# Shaping a minibinder against a DUF2849 domain-containing protein

The starting design is a 92-residue minibinder with four helices, set against a DUF2849 domain-containing protein from Alphaproteobacteria. Nothing here is measured in a lab: the structures are predicted, and each outcome is judged from those predictions.

Target sequence: MAKKLKGELFYLSANDLKTGEVVYYSNKSWSKNLKEARVIRREEIEEFERIAELNEKKCKIISPIFVELSDDGKIKKLRDIIRYKGITF

Starting binder: SKEAKRLIREMFENIGGHFNMFFPYVPPMESPEKAAEKLRERLTKLLGEGEKEEIEKFVSLLMRLFERWKKKNPELWKALEKEAKEDAAAAQ

Backbone model:
Amino acid sequence: MAKKLKGELFYLSANDLKTGEVVYYSNKSWSKNLKEARVIRREEIEEFERIAELNEKKCKIISPIFVELSDDGKIKKLRDIIRYKGITF
Amino acid sequence: SKEAKRLIREMFENIGGHFNMFFPYVPPMESPEKAAEKLRERLTKLLGEGEKEEIEKFVSLLMRLFERWKKKNPELWKALEKEAKEDAAAAQ
Repeated sequence: MAKKLKGELFYLSANDLKTGEVVYYSNKSWSKNLKEARVIRREEIEEFERIAELNEKKCKIISPIFVELSDDGKIKKLRDIIRYKGITF
Repeated sequence: SKEAKRLIREMFENIGGHFNMFFPYVPPMESPEKAAEKLRERLTKLLGEGEKEEIEKFVSLLMRLFERWKKKNPELWKALEKEAKEDAAAAQ
């Protein structure tokens, strides 16, 4: 998964296990506020993978993913944009 | 366990959030069935083998919601599939 990542800048995102809310890793915690999300460089991916594994093991979050950013810092992929905005069914 | 059962109950109560985490990422998987299988395995590892039956019910409900959503949103579904195919081609 990390080995097939494209791009240079990412957010680390996951879902709150209990609520299903989309959250983004910030400086010590997980936030729903995209403005608080930490920008992660490609060379930092392995470090943040370990952080995500620990948080998933504690049943705090589930399904951590790296959200690719464009050069201007905006979410690049349609699937990640839709996930951020959410939909009802 | 008691804690795992309580957690699963809350997950059911909030299935809408979990659906938003699940459906956009189905196309990058080989199939909807494969996506569901991976989620079941991940949840079983986190919550324990003793909760396997309830986890299967949870994932099955997500799959039912996904199929309903697909029928209601064919253009958005096709856009997501196209993106996933383009990503897979570029990664090779």

Binder helix 1 runs along the target's L17–G20 stretch and reaches target R79, I82, I87 and F89. Helix 2 meets target E56 and I62, while helix 3 rests against target I87 and F89. On helix 4, binder E83 hydrogen-bonds to the backbone of target L78 and R79, and binder D87 forms salt bridges with target K77 and R79.

## 1. Candidate N14->H/P24->D/R42->T

How do two mutations in helix 1 and one in helix 2 affect the starting design?

The modelled interaction gets weaker. Binder H14 lacks the asparagine's hydrogen bond to the target K18 backbone, and the short, neutral T42 gives up the salt bridge to target E56. Binder D24 gains bonds to target S63 and R83, but helix 4 loses both salt bridges to target R79. The losses seem to outweigh the gains, and the starting design remains the current lead.

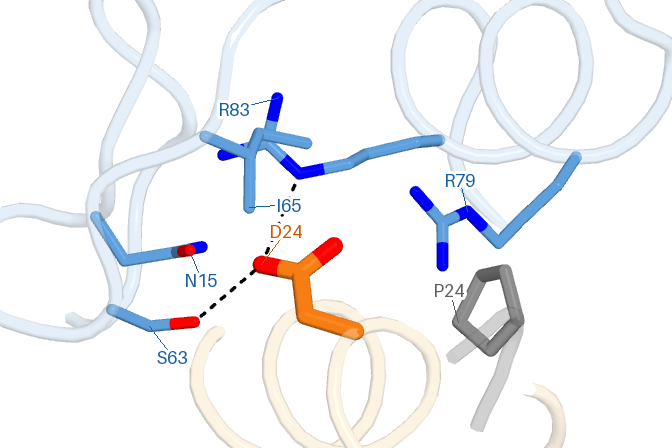
P24->D near target S63, R79 and R83, with the old binder laid onto the new pose, the old side chain gray, the new one orange and target residues blue. Only one of the repeated predictions is pictured each time, with dashes for its possible hydrogen bonds; only those that persist from model to model count as bonds in the text.

## 2. Candidate H18->N/P24->Q

What happens when two helix 1 positions take amide side chains?

This candidate underperforms in silico and is dropped. Binder H18 lies against target L17 and hydrogen-bonds to its backbone, whereas the smaller N18 keeps only the contact with target G20. Binder Q24 trades contact with target R79 for S63 and I65, and both salt bridges to target R79 disappear again. Either mutation could be responsible.

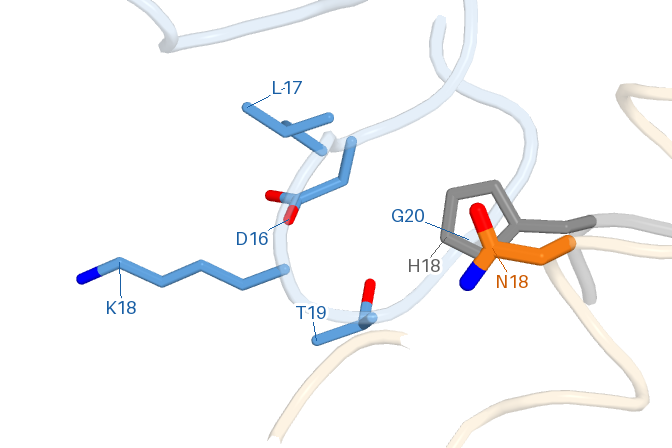
H18->N beside target L17, K18, T19 and G20.

## 3. Candidate E83->Y/D87->S

What follows from replacing two acidic residues in helix 4?

Predicted binding weakens, so the current lead stays. Binder Y83 still touches target L78 but loses the glutamate's backbone hydrogen bonds and salt bridge, and S87 makes no lasting contact. Carboxylates plausibly suit this patch because it offers backbone NH groups alongside the positive charges of target K77 and R79.

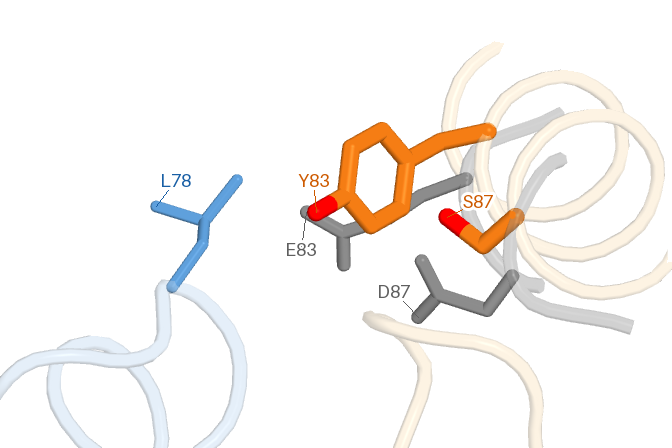
E83->Y/D87->S with target L78, the old binder laid onto the new pose.

## 4. Candidate F19->I/R42->K

How does the binder respond to a different hydrophobic residue in helix 1 and a different basic one in helix 2?

It outperforms the start in silico and becomes the current lead. Binder F19 touches only target F89, while the branched I19 nestles against both I87 and F89. Binder K42 preserves the salt bridge to target E56 and the contact with I62. The added hydrophobic contact is a plausible cause, although neither mutation is tested alone.

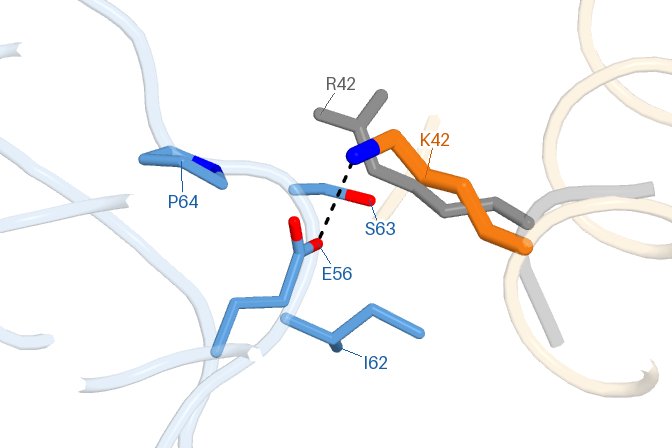
R42->K beside target E56 and I62.

## 5. Candidate G17->T/H18->Q

What comes of changing two neighbors in helix 1?

The modelled interaction is essentially unchanged, and neither mutation is kept. Where glycine only grazes the target, binder T17 hydrogen-bonds to the target T19 backbone and touches E21. Binder Q18 keeps histidine's bonds to the backbone of target L17 and G20 and adds K18 and T19. Losses elsewhere, including binder K72's bond to target F89, may offset these gains.

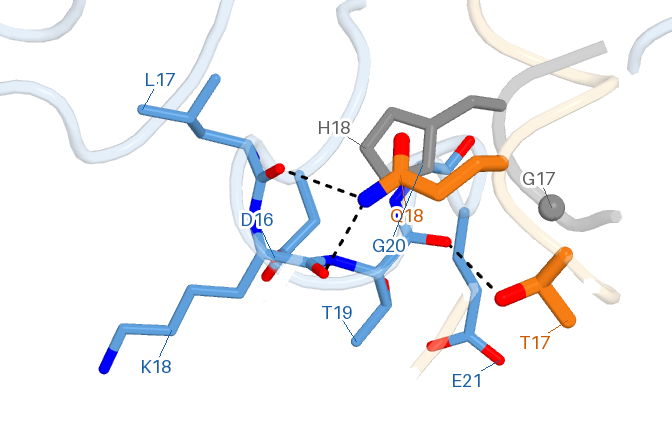
G17->T/H18->Q along target D16 through E21.

## 6. Candidate I19->F/E83->M

What if binder position 19 returns to phenylalanine while methionine enters helix 4?

The modelled interaction gets much weaker, and the candidate is set aside. Binder F19 touches the same target residues as I19. Binder M83 lies against target L78 and I82 but does not replace glutamate's hydrogen bonds to the target L78 and R79 backbone. Their loss is a likely cost, though the reversion may also contribute.

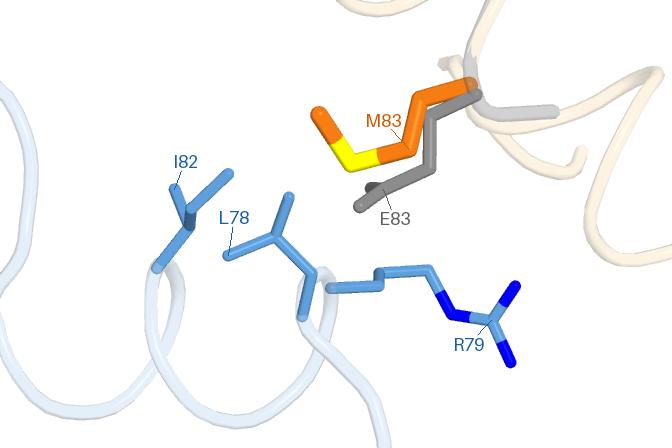
E83->M near target L78, R79 and I82, with the old binder laid onto the new pose.

## 7. Candidate P24->Q/K42->N

How does glutamine in helix 1 fare alongside asparagine in helix 2?

The pair underperforms the current lead in silico. Binder P24 only brushes target R79 and R83, whereas Q24 reaches target I65 and bonds to the S63 backbone. Binder N42, shorter than lysine and uncharged, loses hold of target E56 and I62. Together with candidate 1, this suggests that position 42 benefits from a long, positive side chain.

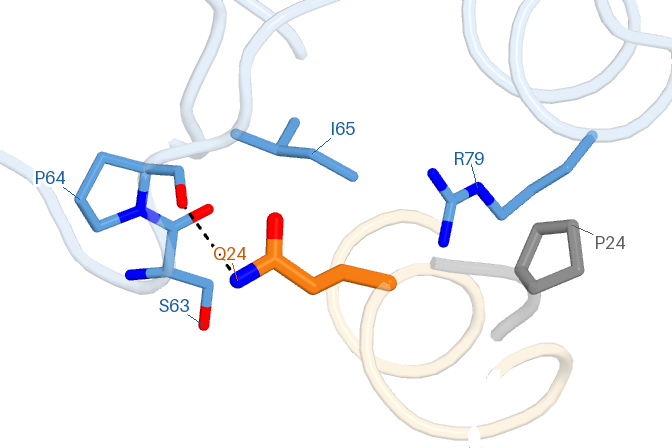
P24->Q near target S63, I65 and R79, with the old binder laid onto the new pose.

## 8. Candidate K72->I/E83->L

What is the effect of making charged residues in helices 3 and 4 hydrophobic?

Computed binding gets weaker, leaving the current lead in place. Binder I72 loses lysine's hydrogen bond to the target F89 backbone. Binder L83 touches target L78 but has no side-chain oxygen to accept hydrogen bonds. All three replacements for E83 lose the same backbone bonds, which points to their importance even though each comes with a second mutation.

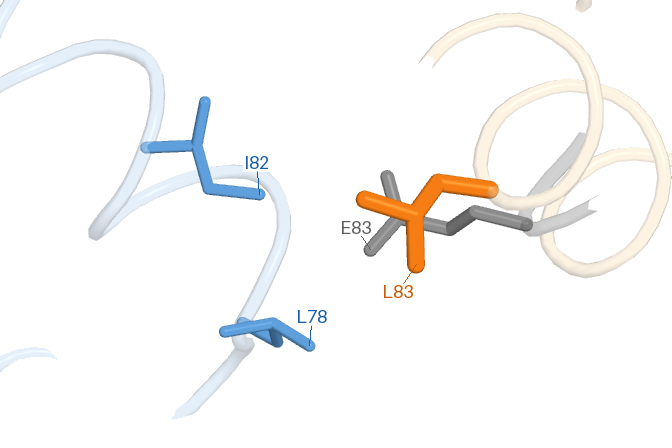
E83->L near target L78 and I82, with the old binder laid onto the new pose.

## 9. Candidate P24->K/Y25->K/L76->A

Where do two lysines in helix 1 and an alanine in helix 4 take the design?

It underperforms by a wide margin in silico and is discarded. Binder K24 pairs with target D80 but sits close to target R79, where repulsion is likely. Binder K25 loses tyrosine's hydrogen bond to target S63, and A76 gives up leucine's contacts with target L78 and I82. Any of the three could contribute.

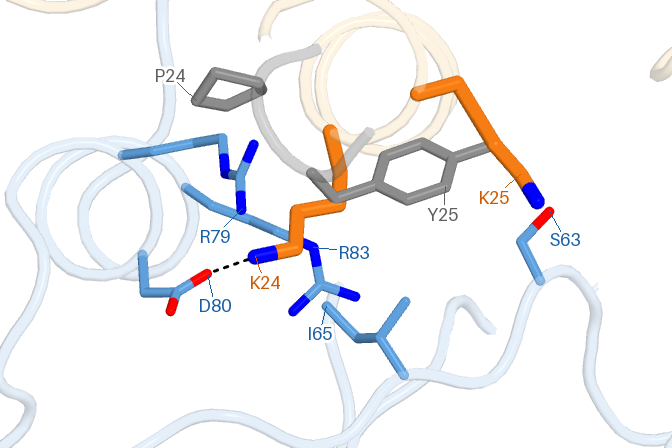
P24->K/Y25->K near target S63, R79, D80 and R83.

## 10. Candidate G17->T/F23->Y/P24->S

What do three hydroxyl-bearing side chains do in helix 1?

The modelled interaction gets much stronger, and all three mutations join the current lead. Binder Y23 retains phenylalanine's contacts with target I82 and I87, adds R79 and R83, and hydrogen-bonds to the R79 backbone. Binder S24 bonds to target N15 and R83 through its side chain, and the binder backbone at both positions engages target R79. Binder T17 settles against target T19 through E21.

Replacing the rigid proline with a small polar residue may let this network form, but the credit cannot be divided here.

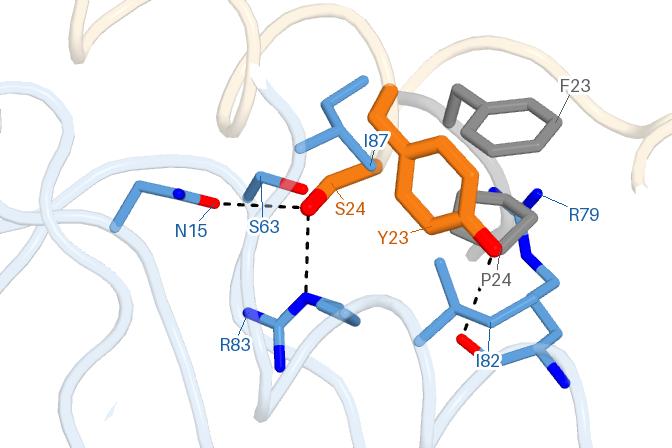
F23->Y/P24->S among target N15, R79, I82, R83 and I87.

## 11. Candidate S24->H/K42->H

How does histidine behave at binder positions 24 and 42?

Predicted binding falls sharply, so neither is adopted. The bulkier H24 touches target I65 and R83 but loses serine's hydrogen bonds to target N15 and R83. Binder H42, probably mostly uncharged, exchanges the salt bridge with target E56 for a hydrogen bond and leaves target I62. The rings seem to match their sites less well than the side chains they replace.

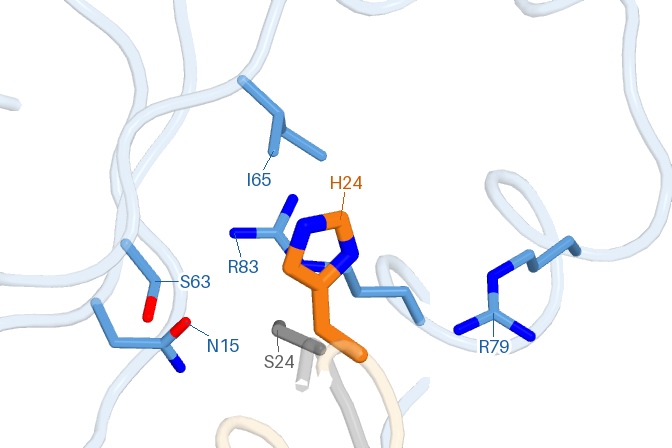
S24->H near target N15, I65, R79 and R83.

## 12. Candidate N14->S/N20->Y

What happens when one helix 1 asparagine shrinks and another grows?

The candidate greatly underperforms the current lead in silico. Binder S14 loses the bond to the target K18 backbone. Binder Y20 adds contacts with target V22, G86 and I87, but nearby binder Y23 loses its contact with target I87 and its bond to the R79 backbone. The new ring may be crowding a useful neighbor.

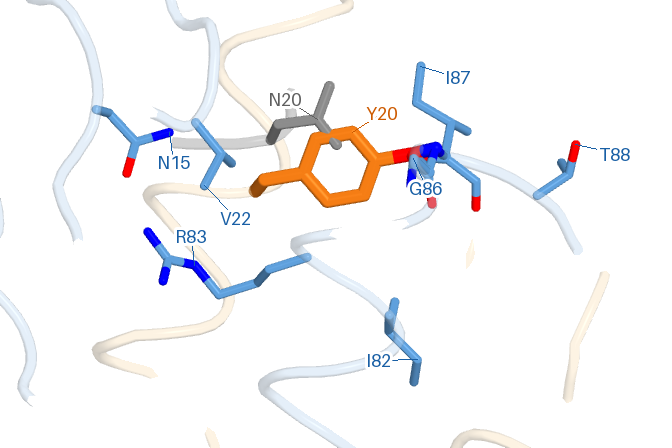
N20->Y beside target V22, G86 and I87.

## 13. Candidate I19->M/Y23->I

What results from putting methionine and isoleucine at these helix 1 sites?

The modelled interaction becomes far weaker, and the current lead holds. Binder M19 keeps the contacts with target I87 and F89. Binder I23 retains only target I87, losing tyrosine's reach to R79, I82 and R83, and binder S24's bond to target N15 also goes. The contacts point toward position 23 without isolating it.

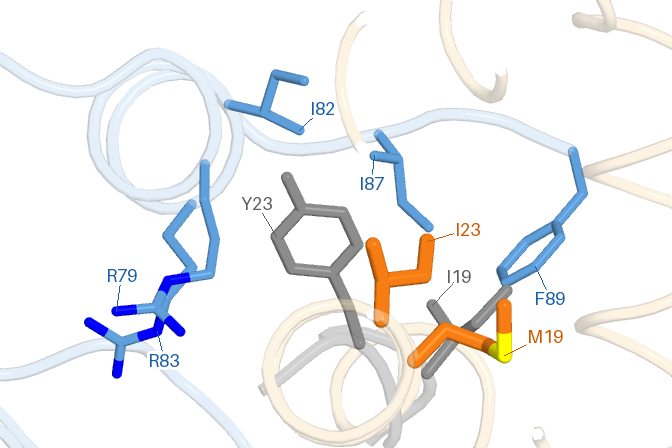
I19->M/Y23->I near target R79, I82, I87 and F89.

## 14. Candidate M11->I/Y23->F

How do two conservative mutations in helix 1 compare with the current lead?

They underperform heavily in silico and are not kept. Binder I11 still touches target L17, and F23 covers the same target residues as tyrosine. However, the hydrogen bond to the target R79 backbone vanishes, as do bonds from binder S24 to target N15 and binder V26 to target R79. The tyrosine hydroxyl may steady this network, although an effect of I11 cannot be excluded.

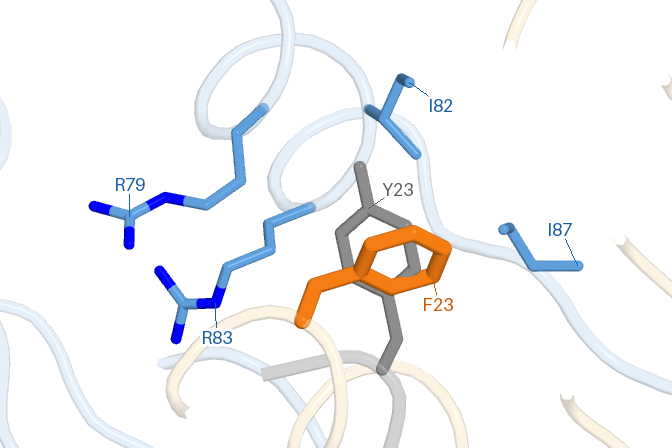
Y23->F among target R79, I82, R83 and I87.

## 15. Candidate M11->L/Y25->L

What does leucine bring to two positions in helix 1?

Computed binding gets much weaker, and the current lead is unchanged. Binder L11 only skims target L17, which methionine lies against, while L25 keeps the contact with target S63. Elsewhere, binder S24 loses its bond to target N15 and binder F66 leaves target I87. These modest shifts do not fully explain so large a drop.

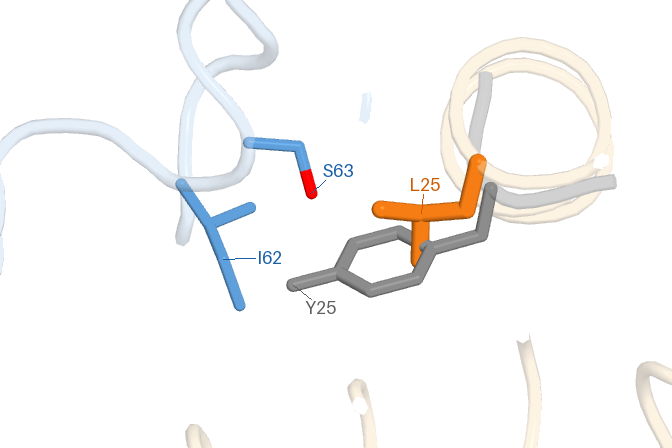
Y25->L beside target I62 and S63.

## 16. Candidate H18->Q/P32->L

How does glutamine at binder position 18 fare when paired with leucine in helix 2?

This candidate outperforms in silico and becomes the current lead. Binder Q18 keeps histidine's bonds to the target L17 and K18 backbone, drops the one to G20 and gains a backbone-to-backbone bond with target T19. Binder T17 and N20 gain bonds to target T19 and N15, respectively.

Binder position 32 has no lasting target contact before or after, so any effect there is presumably indirect. Since Q18 brings no net gain in candidate 5, the benefit may depend on L32 or on the mutations adopted in between.

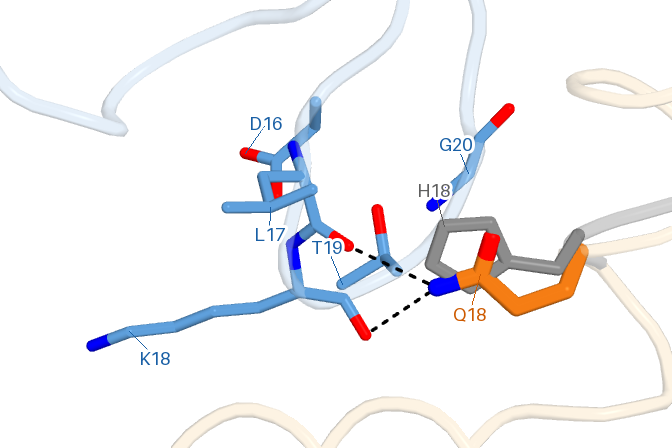
H18->Q along target D16 through G20.

## 17. Candidate L65->W/F66->Y/W69->V

What follows from reshaping the hydrophobic face of helix 3?

The modelled interaction gets far weaker, and the mutations are rejected. In the current lead, binder L65 touches target F89, while F66 and W69 meet target I87. The candidate cannot be placed reliably on the target, so its contacts are unknown. Redistributing this much bulk might disturb either the interface or the binder's fold.

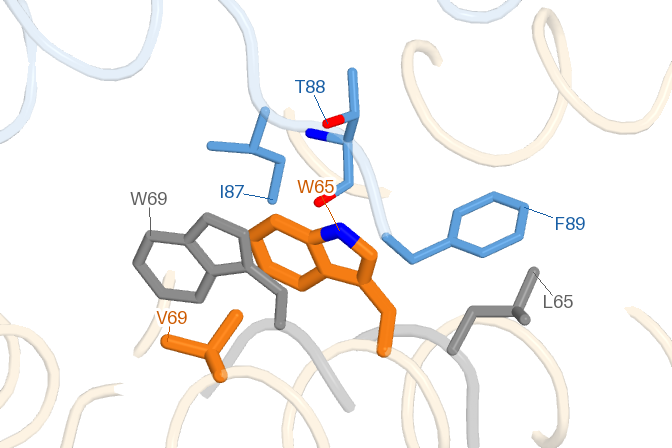
L65->W and W69->V near target I87, T88 and F89, with the candidate laid onto the earlier design's pose.

## The final design and what this target wants

Candidate 16 is the best overall, carrying G17->T/H18->Q/F19->I/F23->Y/P24->S/P32->L/R42->K. It far outperforms the start in silico, and its interface is predicted with confidence.

Final binder: SKEAKRLIREMFENIGTQINMFYSYVPPMESLEKAAEKLREKLTKLLGEGEKEEIEKFVSLLMRLFERWKKKNPELWKALEKEAKEDAAAAQ

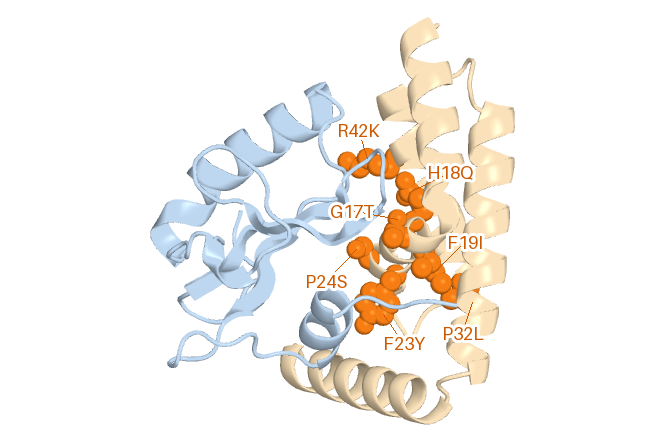
The whole final complex, with the target pale blue, the binder pale orange and side chains that differ from the start as orange spheres.

Because the mutations come in groups, preferences at single positions are inferences. The predictions favor hydrogen bonds to the target's exposed backbone. Binder N14, T17 and Q18 supply polar groups for the target L17–T19 loop, and binder E83 supplies a carboxylate for target L78 and R79. Around target N15, R79 and R83, they favor a hydroxyl-bearing ring at binder position 23 beside a small polar serine at 24.

They also favor hydrophobic cover for target I87 and F89 from binder I19, L65, F66 and W69, with binder M11 against target L17 and binder Y25 against target S63. A long, positive side chain at binder position 42 complements target E56, as the acidic binder D87 complements target K77.

The predictions argue against giving up the carboxylate at binder position 83, placing larger or charged residues at 24, adding a bulky ring at 20, or rebuilding the helix 3 face all at once. Extra contacts tend not to help when established hydrogen bonds and salt bridges are lost along the way.